# Fitting a nanobody to the strands and loops of an arylsulfatase

How does a protein hold on to a surface that is partly greasy and partly polar? Our site, on a Mycobacteriaceae arylsulfatase, mixes small and hydrophobic side chains with charged ones along its strands, beside threonine-rich loops. A binder must cover the nonpolar patches while compensating any polar group it deprives of water.

Target sequence: MNVRRRSFTIAAAVTIDTPEAEGVLFAQGGVAGGHSLFLKDGRLHYVYNWLGERIQTISAPEPVATGTHVLTAEFRKTADDPDTFSALGTLTLYIDTEAVGDAQIATQPGTFSLTGDGLCVGRDSGSAVADYPAPFPFVGGTIDRVIVDVSGDHYVDHEKQVLAYIARD

Starting nanobody: QVQLAETGGGLVQPGGARTLSCAASESLLNFAIIGWYRQAPGKPRELVAEIWPFGITDYGDSLKGRFTISRDNAANTVNLQMNNLAPEDTALYYCNAEVYNSRDGDDYWGQGTQVTVSS

Modelled complex:
């Protein structure tokens, strides 16, 4: 999934069992460039690691409450920067439909790190995208599914429990 | 208590079109992932389409392009537009709501509406 220089949205449907839930919901790339949506000490974070040189972090100020949630990072592109070949825009974090943090970020022009993993759900395999102890598996809850929408292209994580989730009813 | 009501089913000629509607309370539409599922006789239930917060949509295999899910905020409905229908699309179509911001992860299902594509 190529999100570089485009608007994108990453959303995770999760159940949080404890206020201390932590670990990676979504990660792509590695130490030399990538991005990750994760919980640490119960708080929602998004990191865009610009070519391993510039770490761009957006954090929610309060822990995610226990229960079911949709946790979202939305990048809305507003401009190109021809000097760095980057897209500029606003990254907004949401818990359900409430905005809980935002910042201006730049997204990189090239592919994510050659030494990092591809797209991962529930862990960051290989070199860490952000300041956490990789693989940083998600604990204290469950991930039902993750969806990535890039301006006209969609990715839905095949690590779904959708059939089992439907059958529970 | 939450209720989902499907409308729009019926008999359709091959190549025809149909819009299904799922009516729910406004509060449900704001706090749920809403999906359409279908089940043909002797087949497992399968995802047709779903709509997430902020309008992100996903579709069952090979249905994107023919089927479109959308939210109609004025009518408090989630609609499924189905085009170029074929006999293989004959099924009972269900609306589902996966409620988020909930301690128990509640799911709600409608009773279903039949779509029959005749030759």
């Amino acid at each position: 999934m190529n999100v570089r220089r485009r608007s994108f949205t990453i959303a995770a449907a999760v159940t949080i069992d404890t206020p201390e839930a932590e670990g990676v919901l979504f990660a792509q790339g590695g130490v030399a460039g990538g991005h990750s949506l994760f919980l640490k000490d119960g708080r929602l974070h998004y990191v865009y690691n610009w070519l391993g040189e510039r770490i761009q972090t957006i954090s929610a100020p309060e822990p995610v409450a226990t229960g079911t949630h949709v946790l979202t990072a939305e990048f809305r592109k507003t401009a190109d920067d021809p000097d760095t070949f980057s897209a500029l825009g606003t990254l907004t974090l949401y818990i359900d439909t409430e905005a809980v943090g935002d910042a201006q970020i730049a997204t990189q022009p090239g592919t994510f790190s050659l030494t990092g993993d591809g797209l991962c759900v529930g862990r960051d395999s290989g070199s860490a995208v952000a300041d956490y102890p990789a693989p940083f598996p998600f604990v204290g809850g469950t991930i039902d599914r993750v969806i990535v929408d890039v301006s006209g292209d969609h990715y839905v994580d095949h690590e779904k429990q959708v059939l089992a989730y439907i059958a529970r009813d | 208590q939450v209720q989902l009501a499907e409308t729009g089913g019926g008999l359709v000629q091959p190549g025809g079109a149909r819009t299904l509607s799922c009516a729910a309370s406004e509060s449900l539409l704001n706090f749920a992932i809403i999906g359409w599922y279908r089940q043909a006789p002797g087949k497992p239930r399968e995802l047709v389409a779903e709509i997430w917060p902020f309008g992100i949509t996903d579709y069952g295999d090979s249905l994107k392009g023919r089927f479109t899910i959308s939210r109609d905020n004025a009518a408090n409905t989630v609609n499924l537009q189905m085009n170029n229908l074929a006999p293989e699309d004959t099924a009972l179509y269900y609306c589902n709501a996966e409620v988020y911001n909930s301690r128990d992860g509640d799911d709600y299902w409608g009773q279903g509406t039949q779509v029959t594509v005749s030759s």

All structures and changes in binding here are a computer model's predictions, not measurements. Numbering is sequential along each chain and follows no antibody scheme. Target residues are always labelled as such; the rest belong to the nanobody.

At the start, Trp52 in CDR2 lies across target Ala11, Ala13, Val70, Arg145 and Ile147, flanked by Phe54 and Ile56. Glu50 and Glu98 form salt bridges with target Arg145, and the CDR3 backbone hydrogen-bonds to target Thr68. Each design is built on, and compared with, the best so far, called the reference.

## 1. Asn101 to Lys

Problem: How does Asn101 to Lys, in CDR3, affect the favourability of binding?

Solution: Predicted favourability goes down. Asn101 makes a backbone-to-backbone hydrogen bond with target Thr68 and rests against target Asp96, whereas lysine only grazes both. A positive charge near an aspartate looks attractive, but apparently cannot make up for the lost fit.

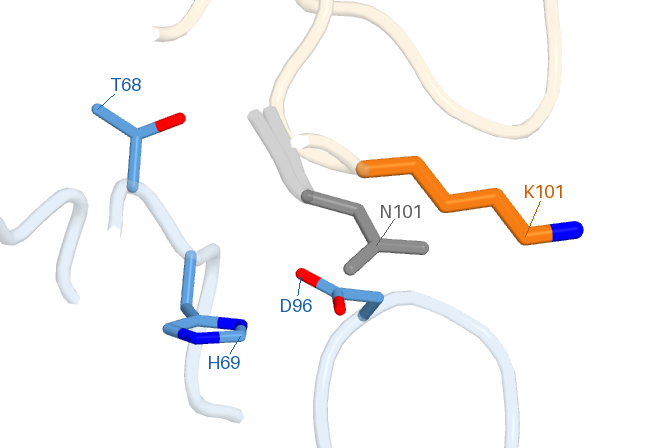
Asn101 to Lys near target Thr68, His69 and Asp96, with the old side chain gray, the new one orange and the target's residues blue. Here and below, any dashes link polar atoms that lie close in one sampled model; some don't hold up in repeat predictions, and the text doesn't count them.

## 2. Val99 to Asn

Problem: Does Val99 to Asn, in CDR3, weaken or strengthen the nanobody's grip?

Solution: It weakens the modelled grip. The backbone hydrogen bond from position 99 to target Thr68 disappears and the nanobody shifts. Tyr100 leaves target His69 and Val70, and Asn101 leaves target Asp96. Valine favors an extended backbone, so it may hold this stretch in register.

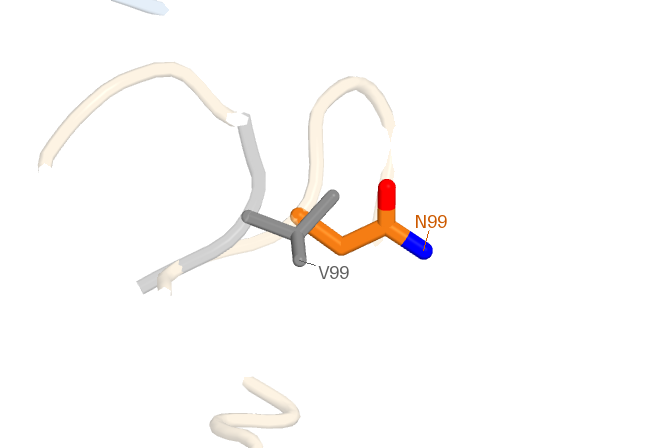
Val99 to Asn, with no target residue near enough to draw.

## 3. Asn101 to Asp

Problem: Is Asn101 to Asp expected to enhance or reduce affinity?

Solution: It is expected to reduce it. Aspartate keeps the backbone bond to target Thr68 but loses contact with target Asp96, and Ser102 gives up a hydrogen bond to that threonine. The shape hardly changes, so repulsion between the aspartates is a plausible contributor.

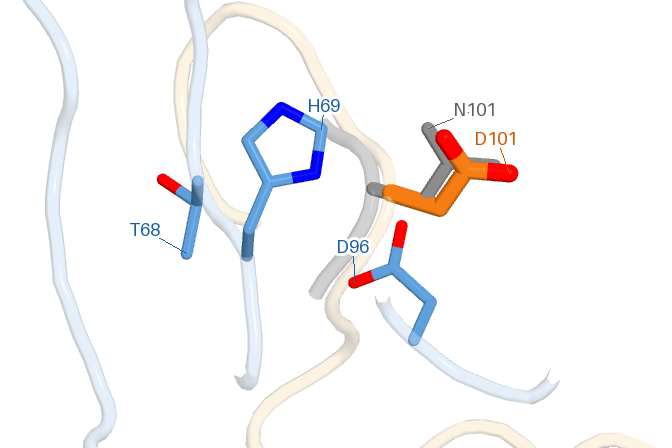
Asn101 to Asp beside target Thr68, His69 and Asp96.

## 4. Thr57 to Asp

Problem: Does Thr57 to Asp, in CDR2, make this a better binder?

Solution: No, it is predicted to be about the same, and the reference stays. Threonine only brushes target Ile147 and His154, and aspartate brushes just the isoleucine. Such a peripheral side chain can probably keep its charge in water.

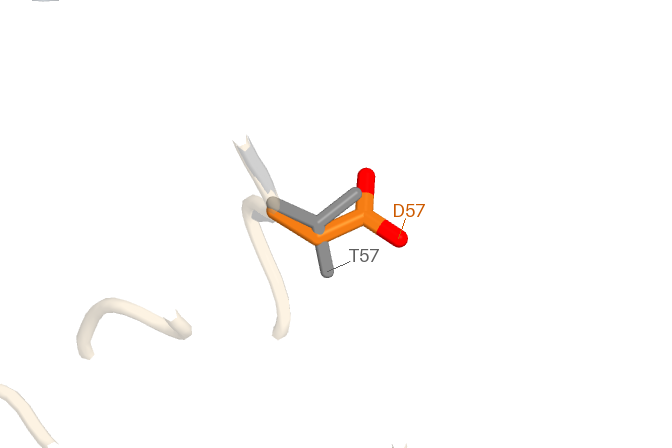
Thr57 to Asp, with the old binder laid onto the new pose and no target residue within drawing range.

## 5. Tyr100 to Lys and Asn101 to Phe

Problem: True or false: Tyr100 to Lys with Asn101 to Phe costs binding.

Solution: True, the predicted loss is large. The model cannot place this nanobody reliably. Previously, Tyr100 lay against target His69, Val70 and Asp96, while Asn101 bonded to target Thr68. Removing one ring and adding another next door may disrupt CDR3, though we cannot apportion the blame.

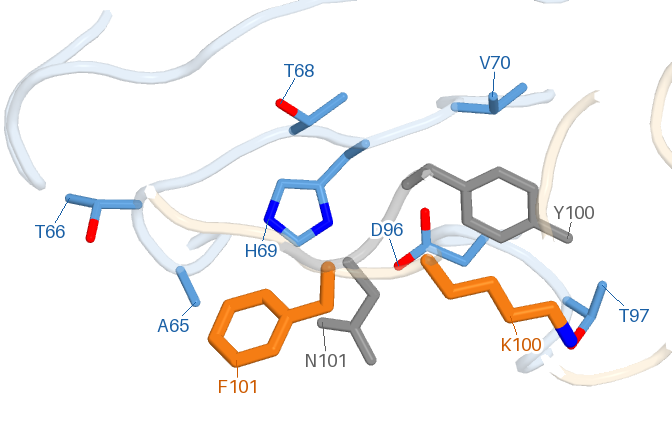
Tyr100 to Lys and Asn101 to Phe near target Thr68, His69, Val70 and Asp96.

## 6. Phe54 to Pro and Arg103 to Glu

Problem: What do Phe54 to Pro, in CDR2, and Arg103 to Glu, in CDR3, together do to binding?

Solution: Binding is computed to become less favourable. Phenylalanine covers target Thr72, Tyr94 and Thr97; the smaller proline meets target Thr9 and Thr72. The nanobody shifts, bringing Phe31 against target Thr97, while position 103 only skims the target with either side chain. The missing ring is a suspect, but this pair cannot establish that.

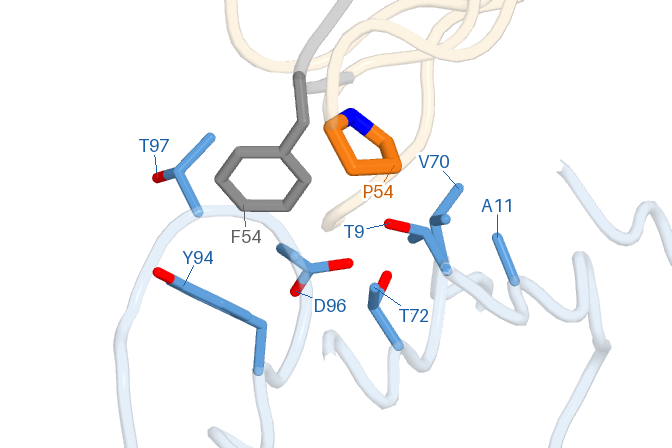
Phe54 to Pro among target Thr9, Thr72, Tyr94 and Thr97.

## 7. Pro53 to Ala and Phe54 to Pro

Problem: Do Pro53 to Ala and Phe54 to Pro tighten or loosen the grip?

Solution: They loosen the predicted grip greatly, leaving no dependable placement. In the reference, Pro53 lightly touches target Val70 and Thr97. Moving the proline one step along both removes the aromatic ring and relocates a backbone constraint, and either could unsettle CDR2.

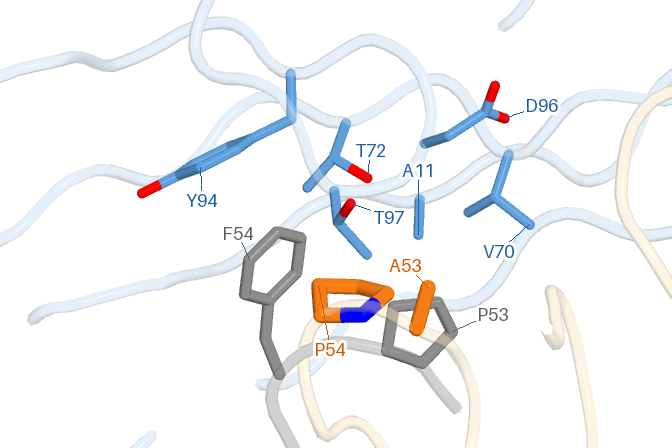
Pro53 to Ala and Phe54 to Pro near target Val70, Thr72, Tyr94 and Thr97.

## 8. Asp107 to Phe

Problem: Should we expect Asp107 to Phe, in CDR3, to raise or lower affinity?

Solution: We should expect lower affinity. Neither residue makes a lasting contact with the target, so the contacts do not explain this result.

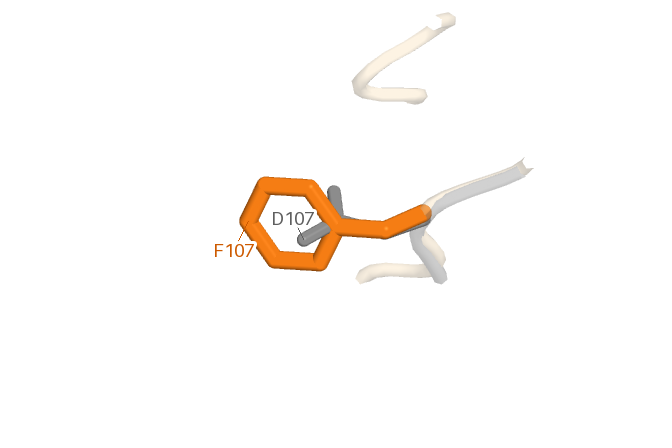
Asp107 to Phe, with the old binder laid onto the new pose and no target residue close enough to show.

## 9. Phe54 to Tyr

Problem: Does Phe54 to Tyr give us a better binder?

Solution: No, the model predicts a far worse one and finds no trustworthy arrangement for the complex. Tyrosine adds only a hydroxyl to the ring that sits against target Thr72, Tyr94 and Thr97. Perhaps that spot offers it neither room nor a hydrogen-bonding partner.

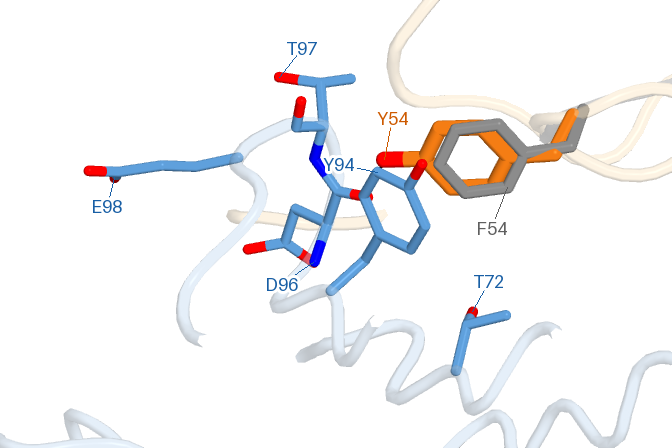
Phe54 to Tyr beside target Thr72, Tyr94 and Thr97.

## 10. Leu29 to Thr

Problem: True or false: Leu29 to Thr, in CDR1, sacrifices some binding.

Solution: False; predicted binding improves, and this becomes the reference. Neither side chain touches the target consistently, yet CDR3 adjusts. Asn101 gains another backbone hydrogen bond to target Thr68, and Ser102 settles against that residue, while Tyr100 leaves target His69 and Asn101 leaves target Asp96. The effect seems indirect, perhaps passed between neighbouring loops.

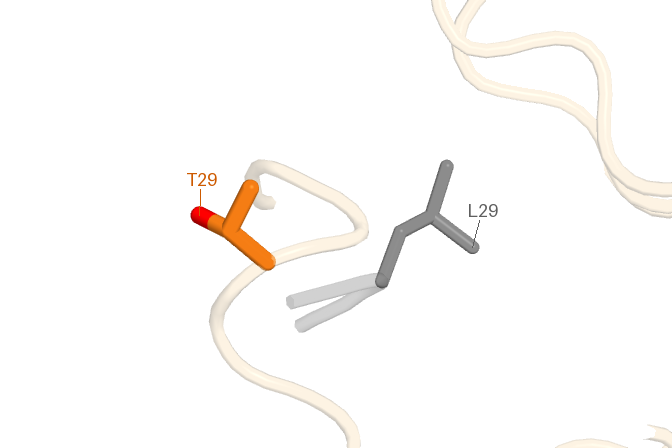
Leu29 to Thr, with the old binder laid onto the new pose and no target residue near enough to appear.

## 11. Asp58 to Leu

Problem: How does the favourability of binding respond to Asp58 to Leu, in CDR2?

Solution: It falls in the model. Aspartate grazes target Ile147 in this reference, and leucine merely grazes target Leu163. A hydrophobic side chain pays off when buried, and this one apparently finds too little to cover.

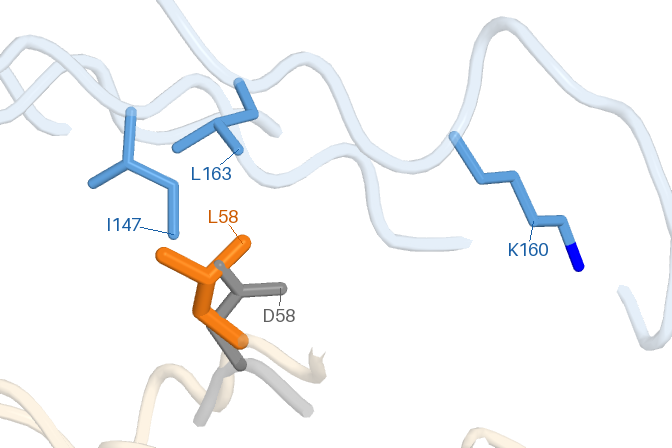
Asp58 to Leu near target Ile147, Lys160 and Leu163.

## 12. Asn101 to Gly

Problem: Does Asn101 to Gly strengthen or weaken the hold on the target?

Solution: It weakens the computed hold. Glycine keeps only the backbone-to-backbone bond with target Thr68. Val99 loses its bond to that threonine, and Ser102 trades close packing for another hydrogen bond. Since lysine and aspartate also do worse, asparagine's compact, neutral side chain may best support this loop's shape.

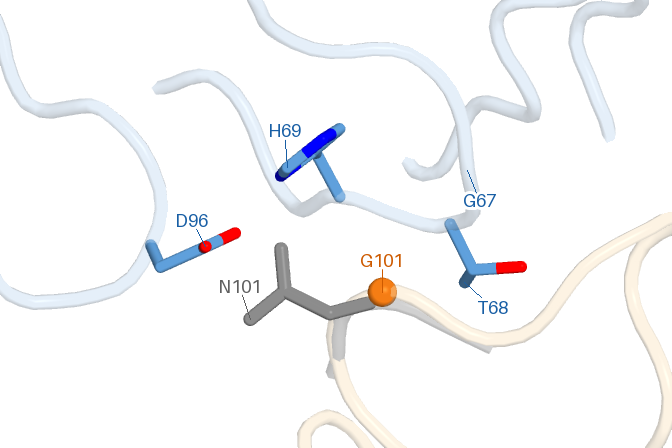
Asn101 to Gly near target Gly67, Thr68, His69 and Asp96.

## 13. Phe54 to Pro

Problem: Is Phe54 to Pro, alone, expected to enhance or reduce affinity?

Solution: It is expected to reduce it sharply, and the model settles on no reliable binding position. The ring that covers target Thr72 and Tyr94 in this reference is gone. Taken with the tyrosine result, this suggests a need for a flat, wholly nonpolar side chain.

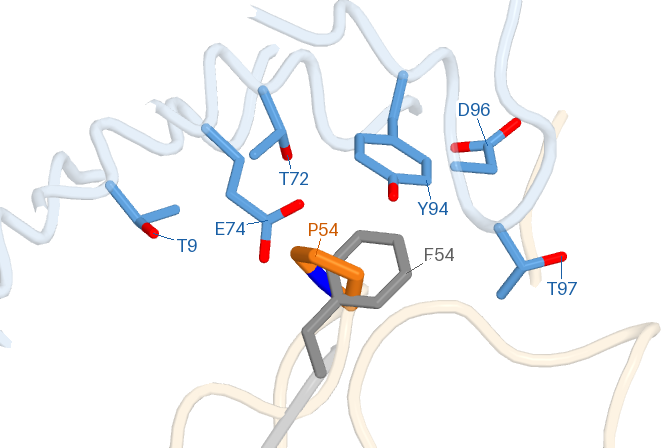
Phe54 to Pro near target Thr72, Tyr94 and Thr97.

## 14. Ser102 to Gly

Problem: Does Ser102 to Gly, in CDR3, improve this binder?

Solution: No, it is predicted to be far worse. Glycine retains the backbone-to-backbone bond with target Thr68 but loses serine's other hydrogen bond and its packing there. Val99 also loses its bond, and Ile33 parts from target Val70. Tyr100 moves from target Asp96 to target Ala13, Thr68 and His69. Glycine's flexibility may let the loop slip.

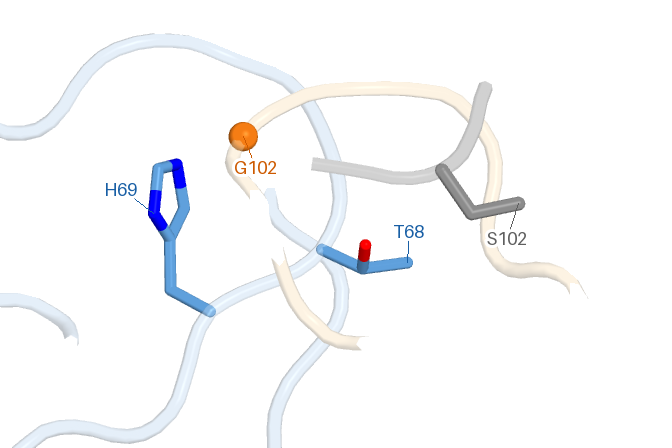
Ser102 to Gly beside target Thr68 and His69, with the old binder laid onto the new pose.

## 15. Gly105 to Ala

Problem: True or false: Gly105 to Ala, in CDR3, costs binding.

Solution: True, and the computed cost is large. Glycine scarcely reaches target Thr68, whereas alanine presses against it. More contact need not help: the methyl may crowd the threonine, or the loop may need backbone angles that suit only glycine.

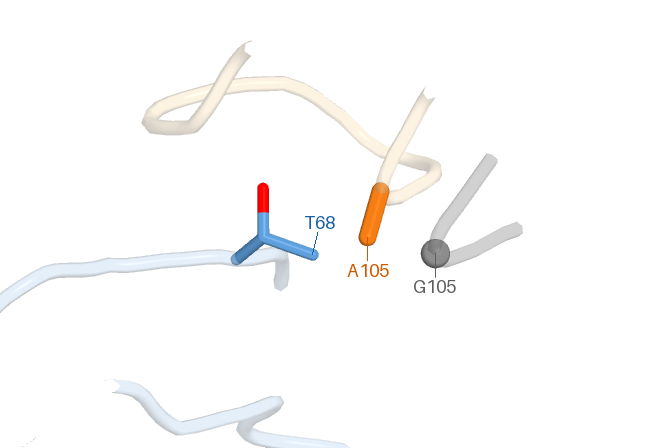
Gly105 to Ala next to target Thr68.

## 16. Arg103 to Glu

Problem: How does Arg103 to Glu, alone, affect the favourability of binding?

Solution: Predicted favourability rises, giving a new reference that also retains Thr29. Arginine has no stable contact here, while glutamate hydrogen-bonds to target Thr66, plausibly extending CDR3's hold along that loop. In design 6, the accompanying proline may have masked this benefit, though the reference also differed.

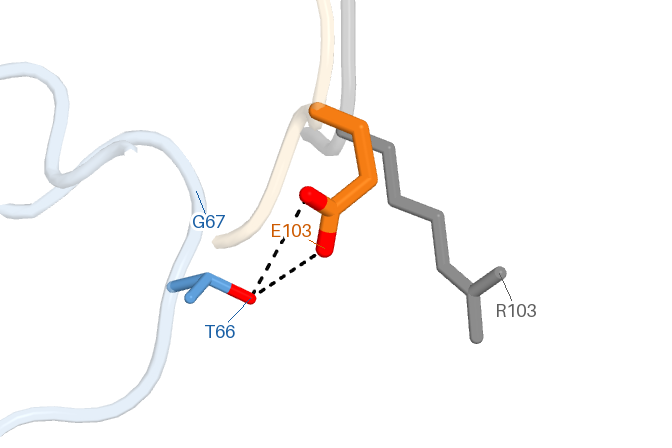
Arg103 to Glu beside target Thr66 and Gly67.

## 17. Thr57 to Lys and Asp58 to Leu

Problem: Do Thr57 to Lys and Asp58 to Leu together weaken or strengthen the grip?

Solution: They strengthen the modelled grip, and both are kept. Where Asp58 now rests on target Ile147, leucine lies against target Val162 and Ala164. Ile56 also reaches target Val162, while Tyr100 leaves target Val70. Position 57 stays peripheral, brushing target Val162 instead of Ile147. Added hydrophobic burial is a likely reason, but leucine alone does worse on an earlier reference and lysine is untested alone, so neither earns sole credit.

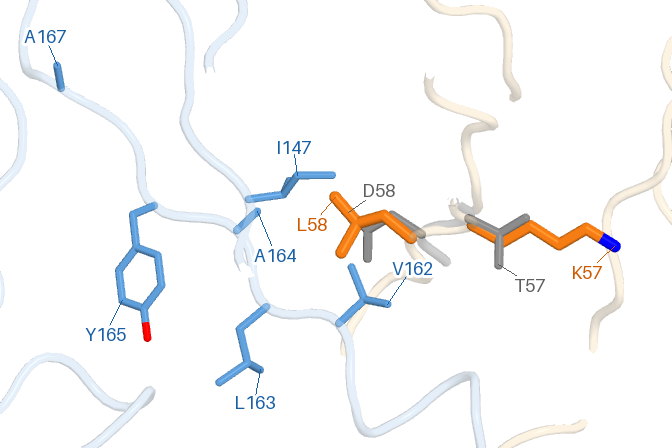
Thr57 to Lys and Asp58 to Leu near target Ile147, Val162, Leu163 and Ala164.

## What this target wants

Design 17 is the best overall, carrying Leu29 to Thr, Thr57 to Lys, Asp58 to Leu and Arg103 to Glu. It is predicted to bind far better than the start, with a confidently modelled interface.

Final nanobody: QVQLAETGGGLVQPGGARTLSCAASESLTNFAIIGWYRQAPGKPRELVAEIWPFGIKLYGDSLKGRFTISRDNAANTVNLQMNNLAPEDTALYYCNAEVYNSEDGDDYWGQGTQVTVSS

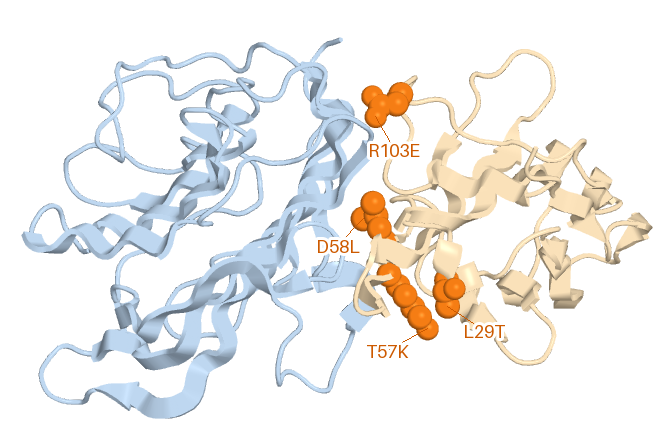
The whole final complex, with the target pale blue, the binder pale orange and side chains that differ from the start as orange spheres.

Over the strands, the predictions favor nonpolar cover: Phe54 against target Tyr94 and Thr97, and, in the company of Lys57, Leu58 against target Val162 and Ala164. Ile33, Trp52 and Ile56 supply further cover, and Glu50 and Glu98 pair with target Arg145, although no design tests these five.

Along the target loop, the predictions favor a precisely shaped CDR3, with Val99, Asn101 and Ser102 hydrogen-bonding through the backbone to target Thr68, and Glu103 reaching target Thr66. Away from the interface, they prefer Thr29 to leucine and Asp107 to phenylalanine.

They argue against proline or tyrosine at 54, asparagine at 99, a charge at 101, glycine at 101 or 102, and even one added methyl at 105.